The target was an organic solvent tolerance-like N-terminal domain-containing protein from Sulfurimonas sp.

Target sequence: MLGSAATRYSNRYTVQNIDYTDNEKEEYIANMKAQHGIYKDNIVTLSGNVAYVRDDGLTFKTQKAVYKKKTSSVVSDVGYVAYLNDSIIKGSYIRYNNKKNRIFSKNVRAKIELQER

Starting nanobody, numbered sequentially along the chain: DVQLVESGGGLVNPGGSLRLSCAASGRTFSEYDMGWFRQAPGKEREFVVAISRGGTIYDAVSLEGRFTISRDNAKNTVYLQINSLRPEDTAVYYCASTRRRLGLFAYVSEFYQYWGQGTLVTVSS

Predicted complex (target, then binder):
């Protein structure tokens, strides 16, 4: 994990200006940016202009995201915007459970760039 | 193209359960993502739950997990199990499908290409 500043405490790490690239997956390369990060007890909390960008066309943005490593789950309860190519979607809440392959969201609105059939 | 026909609606008592079915015509059912929506009189159509061809399930937080979707590709059918029925669940329930990959667009009715005629669920008081 890369950032412009990192501090280790006895029970947690904090990182500033996170810029992390995950290139271990065959399907896509992903980049994560955030102004602040805290890692404690297998939980990562990212805040401040959080952006998750994949080279397959997905961009996900929020001001706060909480990732629990033990359950492979991510939550944002402060609102999000996602882009898939030319389409835009917004919601007020999202939770993804990778182990159960389930997504929950609330107040979802979209501008969809539809192709005929 | 796909044609969708819902069934299983009817009158039920509060607290009861109901299973809706949506039969799809066509050889390529396994290539479609599927969803359930509902519309109560005088209200906008509302997302209920969806399932992708790969098995990803999209839930509505407001429905508190009372709605369970499943699909049976061998029978070209998608199911909606509704538990703990309440009077506010009274609505016409619609099955919908699309060849586009759902992602977060699962929640958006405009993303679905094909729609059934609906089946009425009435929960008595």
């Amino acid at each position: 994990m890369l950032g412009s500043a990192a501090t280790r405490y006895s029970n947690r790490y904090t990182v500033q200006n996170i810029d992390y690239t995950d290139n271990e997956k065959e399907e896509y390369i992903a980049n994560m940016k955030a102004q602040h990060g805290i890692y404690k007890d297998n939980i990562v909390t990212l805040s401040g202009n959080v952006a998750y960008v994949r080279d397959d066309g997905l961009t996900f943005k929020t001001q706060k995201a909480v990732y629990k490593k033990k359950t492979s789950s991510v939550v944002s309860d402060v609102g999000y915007v996602a882009y898939l190519n030319d389409s835009i979607i917004k919601g007020s809440y999202i939770r993804y459970n990778n182990k159960k392959n389930r997504i929950f969201s609330k107040n979802v609105r979209a501008k969809i760039e539809l192709q005929e059939r | 193209d796909v044609q969708l026909v819902e069934s299983g609606g009817g009158l039920v008592n509060p607290g009861g359960s109901l299973r809706l079915s949506c039969a799809a015509s066509g050889r390529t059912f396994s290539e479609y993502d599927m969803g359930w929506f509902r519309q109560a009189p005088g209200k906008e159509r509302e997302f209920v739950v969806a399932i992708s061809r790969g098995g990803t399930i999209y839930d509505a937080v407001s429905l508190e997990g009372r709605f369970t979707i499943s699909r049976d590709n061998a029978k070209n059918t998608v199911y909606l199990q509704i538990n703990s029925l309440r009077p506010e669940d009274t609505a016409v329930y619609y099955c919908a499908s699309t060849r586009r990959r759902l992602g977060l667009f699962a929640y958006v009715s405009e993303f679905y290409q094909y729609w059934g005629q609906g089946t009425l669920v009435t929960v008595s008081s």

Nothing was measured in the laboratory: the structures were predicted, and each effect was judged from the computed interface.

## Variant 1: position 32

Mutating tyrosine 32 to arginine in CDR1 was predicted to impair binding. Tyr32 had made no consistent contact with the target, yet with Arg32 the nanobody could not be placed reliably. No lost contact explained this, and the starting design remained the parent sequence.

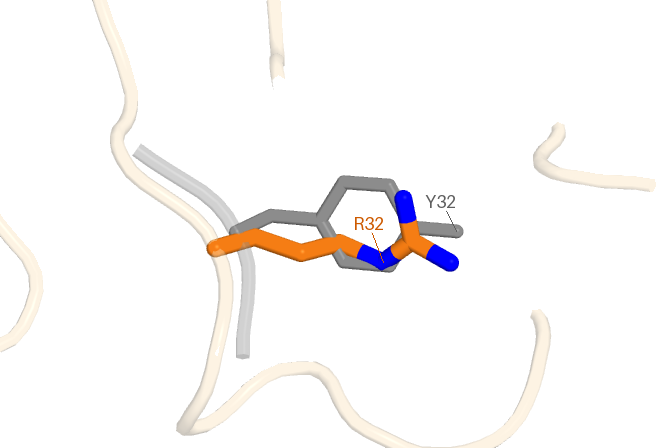
Tyrosine 32 to arginine, with the old side chain in gray and the new in orange; target residues, blue in the close-ups, were too distant to draw here. Dashes in these pictures mark polar contacts in a single prediction; the text follows the consensus of the predictions, so the two can differ.

## Variant 2: positions 59, 104 and 113

A variant combining aspartate 59 to glycine in CDR2 with leucine 104 to isoleucine and glutamine 113 to aspartate in CDR3 was predicted to bind better. Gly59 gave up a salt bridge to target Arg102 and packing against target Phe104, but kept its backbone hydrogen bond to target Ile103 and added one to Ser105 on the same strand. Ile104 touched only target Ile89, whereas leucine had also reached Tyr80 and Ile94. Position 113 made no lasting contact in either form.

Elsewhere, binder Val61 reached target Lys106, and binder Glu64 gained a salt bridge to target Arg95 and contact with Phe104, while binder Phe105 lost target Ile112. Longer backbone pairing offered a plausible explanation, although this variant could not separate the mutations. All three entered the parent sequence.

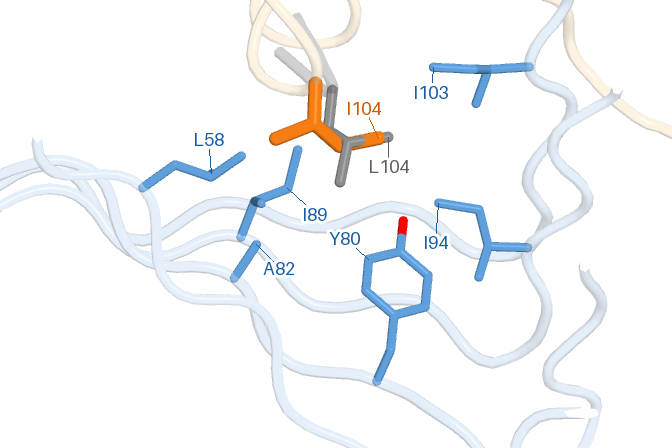
Leucine 104 to isoleucine, with target Tyr80, Ile89 and Ile94 among the residues drawn.

## Variant 3: position 100

With arginine 100 to leucine in CDR3, the nanobody was predicted to bind worse. Neither side chain engaged the target consistently, and binder Asp113 even gained a salt bridge to target Arg117. The contacts left the decline unexplained, and Arg100 was retained.

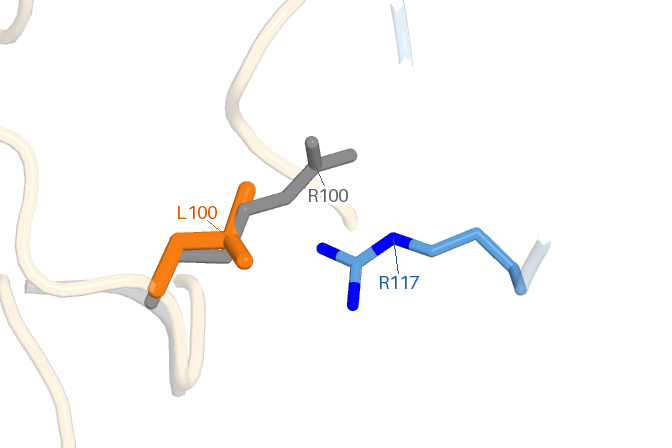
Arginine 100 to leucine, beside target Arg117.

## Variant 4: positions 57, 104 and 107

Together, isoleucine 57 to valine in CDR2 and isoleucine 104 to phenylalanine and tyrosine 107 to phenylalanine in CDR3 left predicted binding essentially unchanged. Val57 kept the backbone hydrogen bonds to target Asn101 and Ile103 but lost contact with Arg102. The new ring at 104 reached beyond target Ile89 to Leu58, Phe60, Tyr80, Ala82 and Ile94. Lacking a hydroxyl, Phe107 lost the hydrogen bonds to the backbone of target Ile103 and Ser105, though it still lay against that strand.

Binder Thr56 also gained target Ile103, while binder Phe105 and Val108 lost target Ile88 and Ile112, respectively. Broader hydrophobic packing may have offset the losses. The parent sequence was kept.

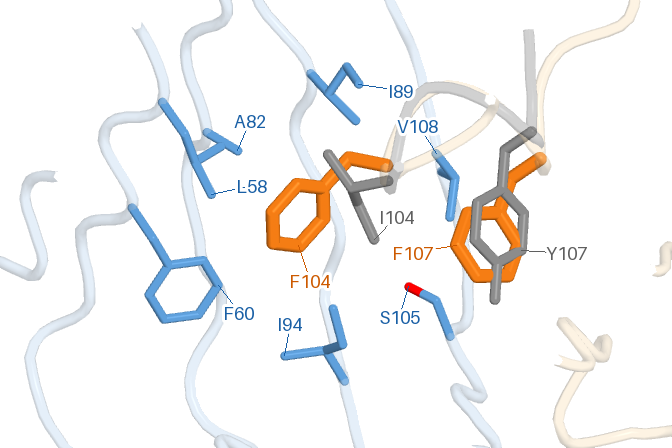
Isoleucine 104 to phenylalanine and tyrosine 107 to phenylalanine, with target Leu58, Phe60, Ile89, Ser105 and Val108.

## Variant 5: positions 58, 105 and 107

Combining tyrosine 58 to histidine in CDR2 with phenylalanine 105 to leucine and tyrosine 107 to tryptophan in CDR3 was predicted to impair binding severely. In the parent sequence, Tyr58 rested on target Ile103, Phe105 covered target Tyr83, Leu84, Ser87, Ile88 and Ile89, and Tyr107 bonded to the target backbone. With all three aromatic residues altered, no dependable binding arrangement emerged. No single mutation could be blamed, and none was kept.

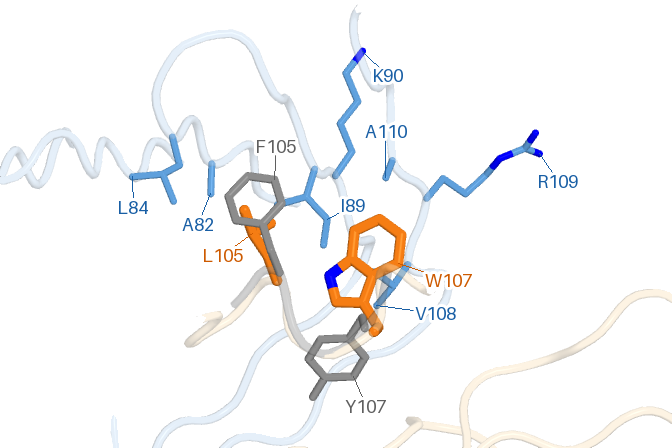
Tyrosine 107 to tryptophan and phenylalanine 105 to leucine, overlaid on the parent's pose near target Leu84, Ile89, Val108 and Ala110.

## Variant 6: position 105

The variant carrying phenylalanine 105 to tyrosine was predicted to bind worse. Tyr105 formed hydrogen bonds to target Ser87 and the backbone of Leu84, and reached target Ile112, but no longer touched Tyr83 or Ile88. On this largely nonpolar patch, the new bonds may not have repaid the cost of burying a hydroxyl. Phe105 stayed.

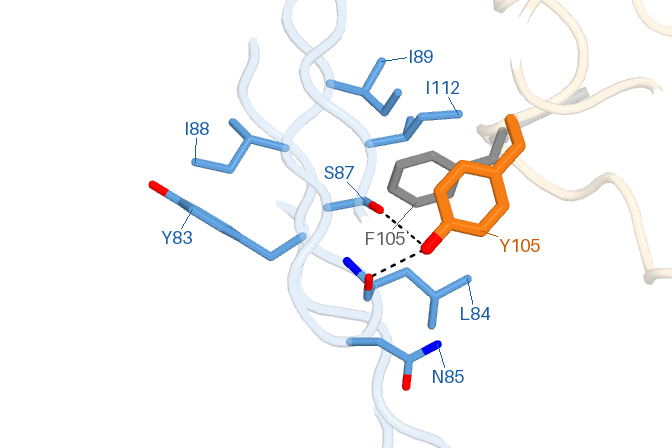
Phenylalanine 105 to tyrosine, with target Leu84, Ser87, Ile89 and Ile112.

## Variant 7: position 58

On its own, tyrosine 58 to histidine was predicted to impair binding. His58 still contacted target Ile103, but binder Tyr107 lost its hydrogen bond to that residue's backbone. The smaller, more polar ring may have given less support where CDR2 and CDR3 met the target strand, and the mutation was dropped.

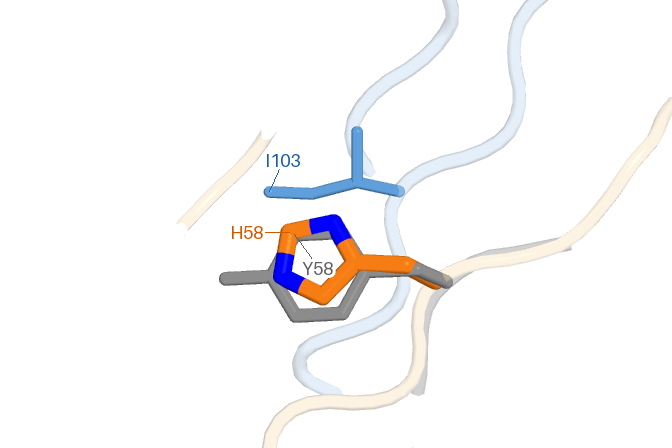
Tyrosine 58 to histidine, beside target Ile103.

## Variant 8: position 59

Reverting glycine 59 to aspartate gave a nanobody predicted to bind far worse. Gly59 had paired with the backbone of target Ile103 and Ser105, whereas the variant had no well-defined position on the target. This isolated the value of glycine in the parent sequence, where it remained, and suggested that a side chain obstructed close strand pairing.

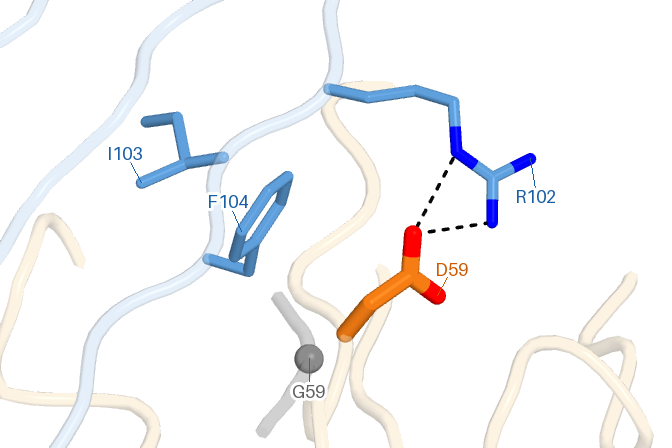
Glycine 59 to aspartate, with target Arg102, Ile103 and Phe104.

## Variant 9: positions 56, 59 and 105

Threonine 56 to isoleucine in CDR2, together with glycine 59 to aspartate and phenylalanine 105 to leucine, was predicted to impair binding greatly. Thr56 had touched target Asn101, Gly59 had paired with the same strand, and Phe105 had covered the patch around target Leu84. The complex could no longer be modelled with confidence, and the variant was discarded. Because Asp59 alone had done similar damage, little could be inferred about the other two mutations.

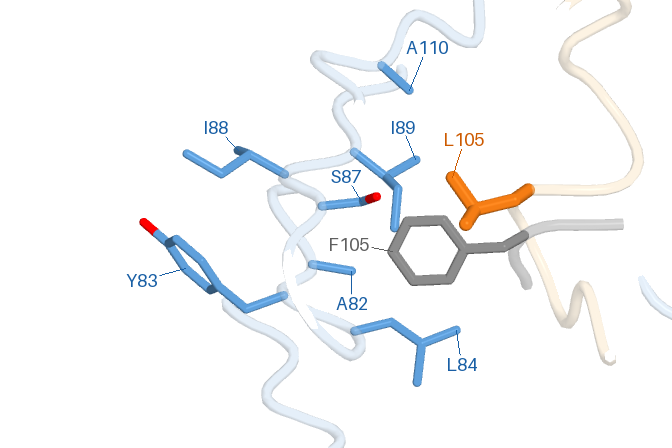
Phenylalanine 105 to leucine, with target Tyr83, Leu84, Ser87, Ile88 and Ile89.

## Variant 10: position 107

Changing tyrosine 107 to leucine was predicted to impair binding. Leu107 touched target Ile103 and Val108 but could not reproduce the tyrosine's hydrogen bonds, and the nanobody shifted. Binder Tyr58 and Gly59 now met target Asn101 in place of Thr56 and Ile57, and binder Val61 replaced Ile57 against target Arg102. This slippage suggested that Tyr107, which was retained, helped hold the strands in register.

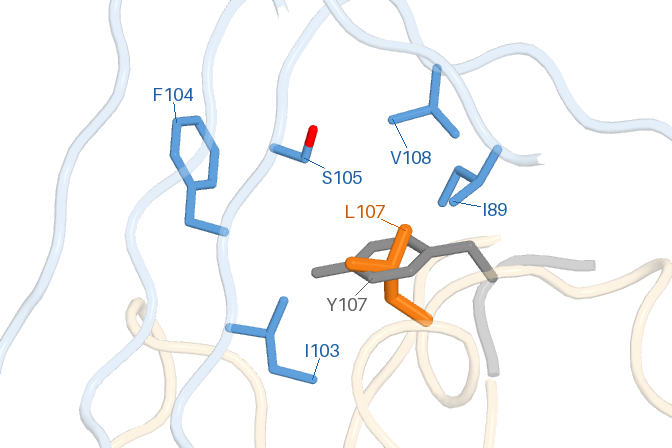
Tyrosine 107 to leucine, with target Ile103, Ser105 and Val108.

## Variant 11: position 57

With isoleucine 57 to phenylalanine, the nanobody was predicted to bind about as well as before. Phe57 preserved the backbone bonds to target Asn101 and Ile103 and the contact with Arg102, and additionally reached target Phe104. The position appeared to contribute mainly through its backbone, and the parent sequence stood.

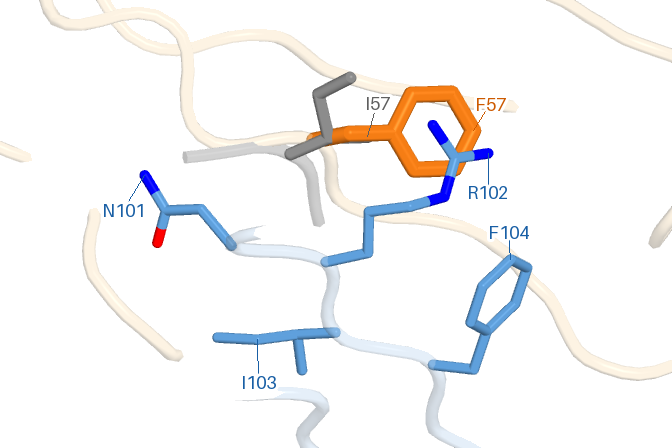
Isoleucine 57 to phenylalanine, alongside target Asn101 through Phe104.

## Variant 12: positions 57, 58 and 105

A variant with isoleucine 57 to asparagine, tyrosine 58 to tryptophan and phenylalanine 105 to tryptophan was predicted to bind much worse. The original residues had engaged the target strand from Asn101 to Ile103 and the patch around target Ile89, but their replacements yielded no reliable complex. Added bulk or polarity could have been responsible, though the effects were inseparable. None was carried forward.

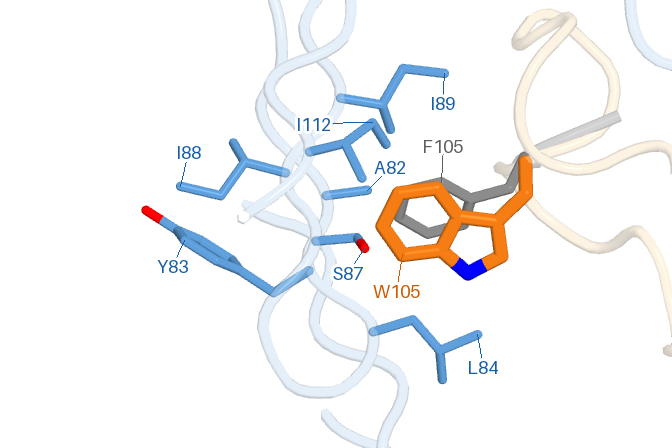
Phenylalanine 105 to tryptophan, overlaid on the parent's pose near target Leu84, Ile89 and Ile112.

## Variant 13: position 111

The CDR3 mutation phenylalanine 111 to leucine was predicted to improve binding. Both side chains lay against target Ile112, so the contacts alone did not explain the gain; the smaller aliphatic group may have fitted more comfortably. Leu111 joined the parent sequence.

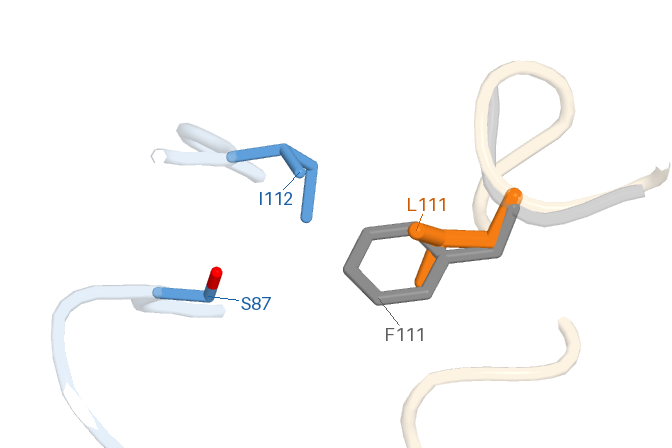
Phenylalanine 111 to leucine, with target Ser87 and Ile112.

## Variant 14: position 100

Reversing a charge, arginine 100 to glutamate, was predicted to impair binding. Neither residue held a persistent target contact, and the only gain was a hydrogen bond from binder Thr56 to target Asn101. Since leucine had also fared worse, Arg100 may have acted indirectly, perhaps on the shape of CDR3. It was again kept.

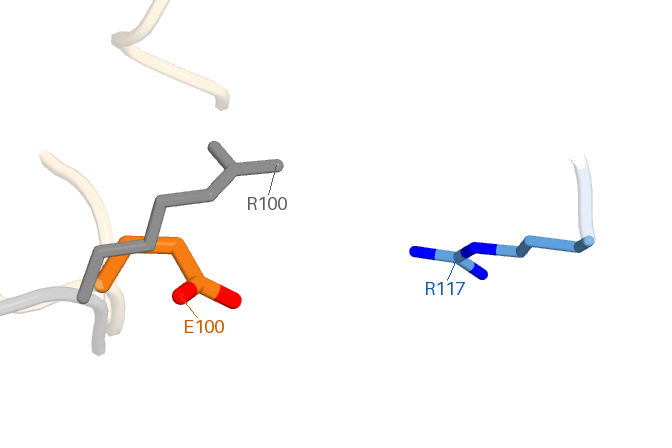
Arginine 100 to glutamate, beside target Arg117.

## Variant 15: position 104

After mutation of isoleucine 104 to serine, the nanobody was predicted to bind far worse. Ile104 had rested against target Ile89, and with serine the placement of the binder became uncertain. Leucine and phenylalanine had both been accommodated in earlier designs, suggesting that a small polar residue could not cover this hydrophobic surface. Ile104 remained.

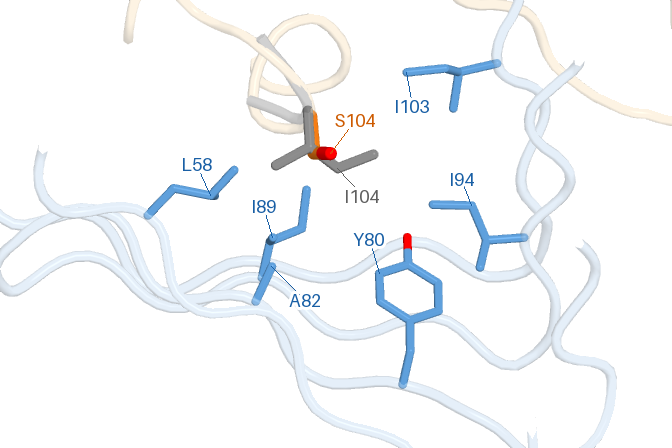
Isoleucine 104 to serine, with target Tyr80, Ile89, Ile94 and Ile103.

## Variant 16: position 59

Repeated in the parent sequence carrying Leu111, glycine 59 to aspartate was predicted to impair binding sharply. Asp59 recovered the salt bridge to target Arg102 and contact with Phe104, but lost the backbone bond to target Ser105. Binder Val61 also lost its backbone bond and packing with Ser105, along with its contact with target Tyr93. Binder Thr56 gained a hydrogen bond to target Asn101, and binder Ile104 reached target Ile94. Extended strand pairing thus appeared to outweigh all these gains, and Gly59 was retained.

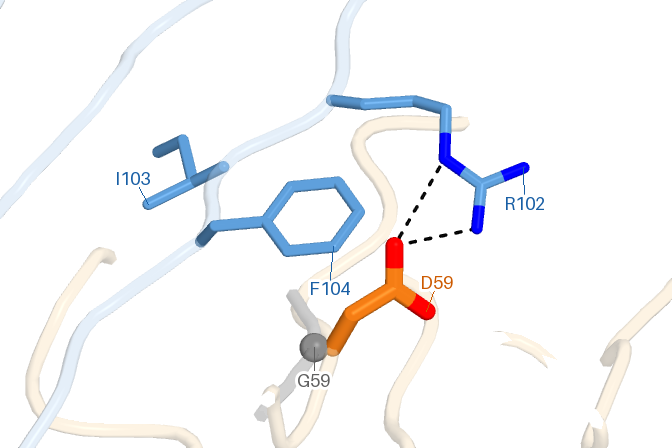
Glycine 59 to aspartate, alongside target Arg102, Ile103 and Phe104.

## Variant 17: position 110

The variant with glutamate 110 to serine in CDR3 was predicted to bind better. Glu110 had no regular target partner and Ser110 only grazed target Ile112, while binder Thr56 gained a hydrogen bond to target Asn101. Removing a charge near a nonpolar surface may have helped, although the contacts gave little evidence. The mutation was adopted.

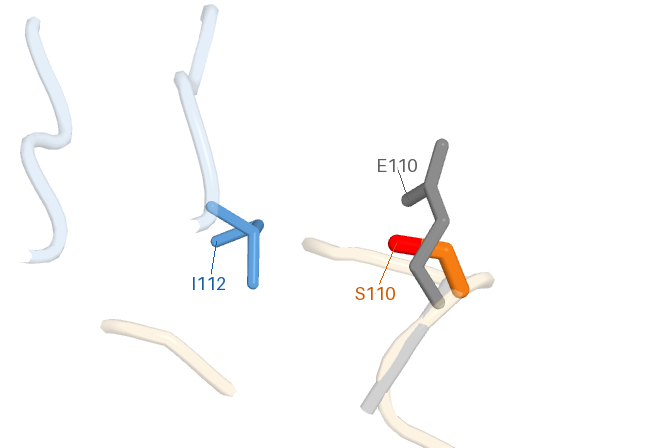
Glutamate 110 to serine, beside target Ile112.

## The resulting design

Variant 17 was the best design overall, with a confidently modelled interface, and was predicted to bind far better than the starting nanobody. It carried aspartate 59 to glycine, leucine 104 to isoleucine, glutamate 110 to serine, phenylalanine 111 to leucine and glutamine 113 to aspartate.

Final sequence: DVQLVESGGGLVNPGGSLRLSCAASGRTFSEYDMGWFRQAPGKEREFVVAISRGGTIYGAVSLEGRFTISRDNAKNTVYLQINSLRPEDTAVYYCASTRRRLGIFAYVSSLYDYWGQGTLVTVSS

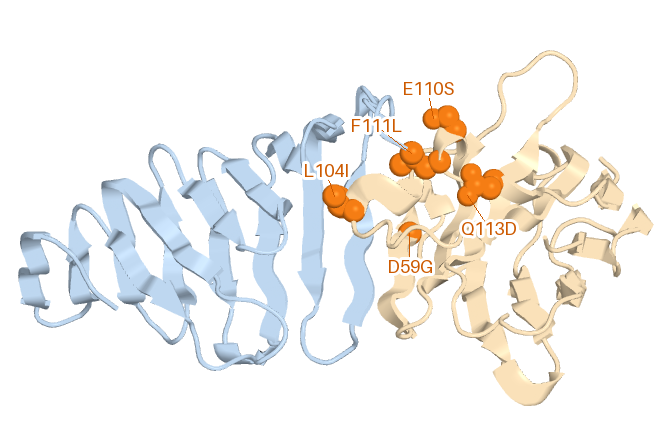
The final complex, with the target in pale blue, the binder in pale orange and the side chains that differ from the start as orange spheres.

The predictions favored a binder that paired its backbone with the target strand from Asn101 to Ser105, through binder positions 57, 59 and 61. Position 57 tolerated different hydrophobic side chains, whereas 59 strongly preferred glycine to aspartate. Binder Tyr58 and Tyr107 supported this pairing through packing and hydrogen bonds, respectively, and Thr56 bonded to target Asn101.

Beside the strand, they favored nonpolar CDR3 side chains: Ile104 against target Ile89, Phe105 over the patch around target Leu84, Val108 against target Ile112, and Leu111 against target Ile112 and Leu114. Serine was preferred to glutamate at binder position 110. Salt bridges from binder Glu64 to target Arg95 and from binder Asp113 to target Arg117 completed the interface, although neither was tested alone.

The changes to avoid, by these predictions, were above all aspartate at binder position 59 and serine at 104, followed by histidine at 58, tyrosine at 105, leucine at 107 and arginine at 32. Leucine and glutamate at 100 were also disfavored, even though binder Arg100 lay near the like charge of target Arg117 in the final model.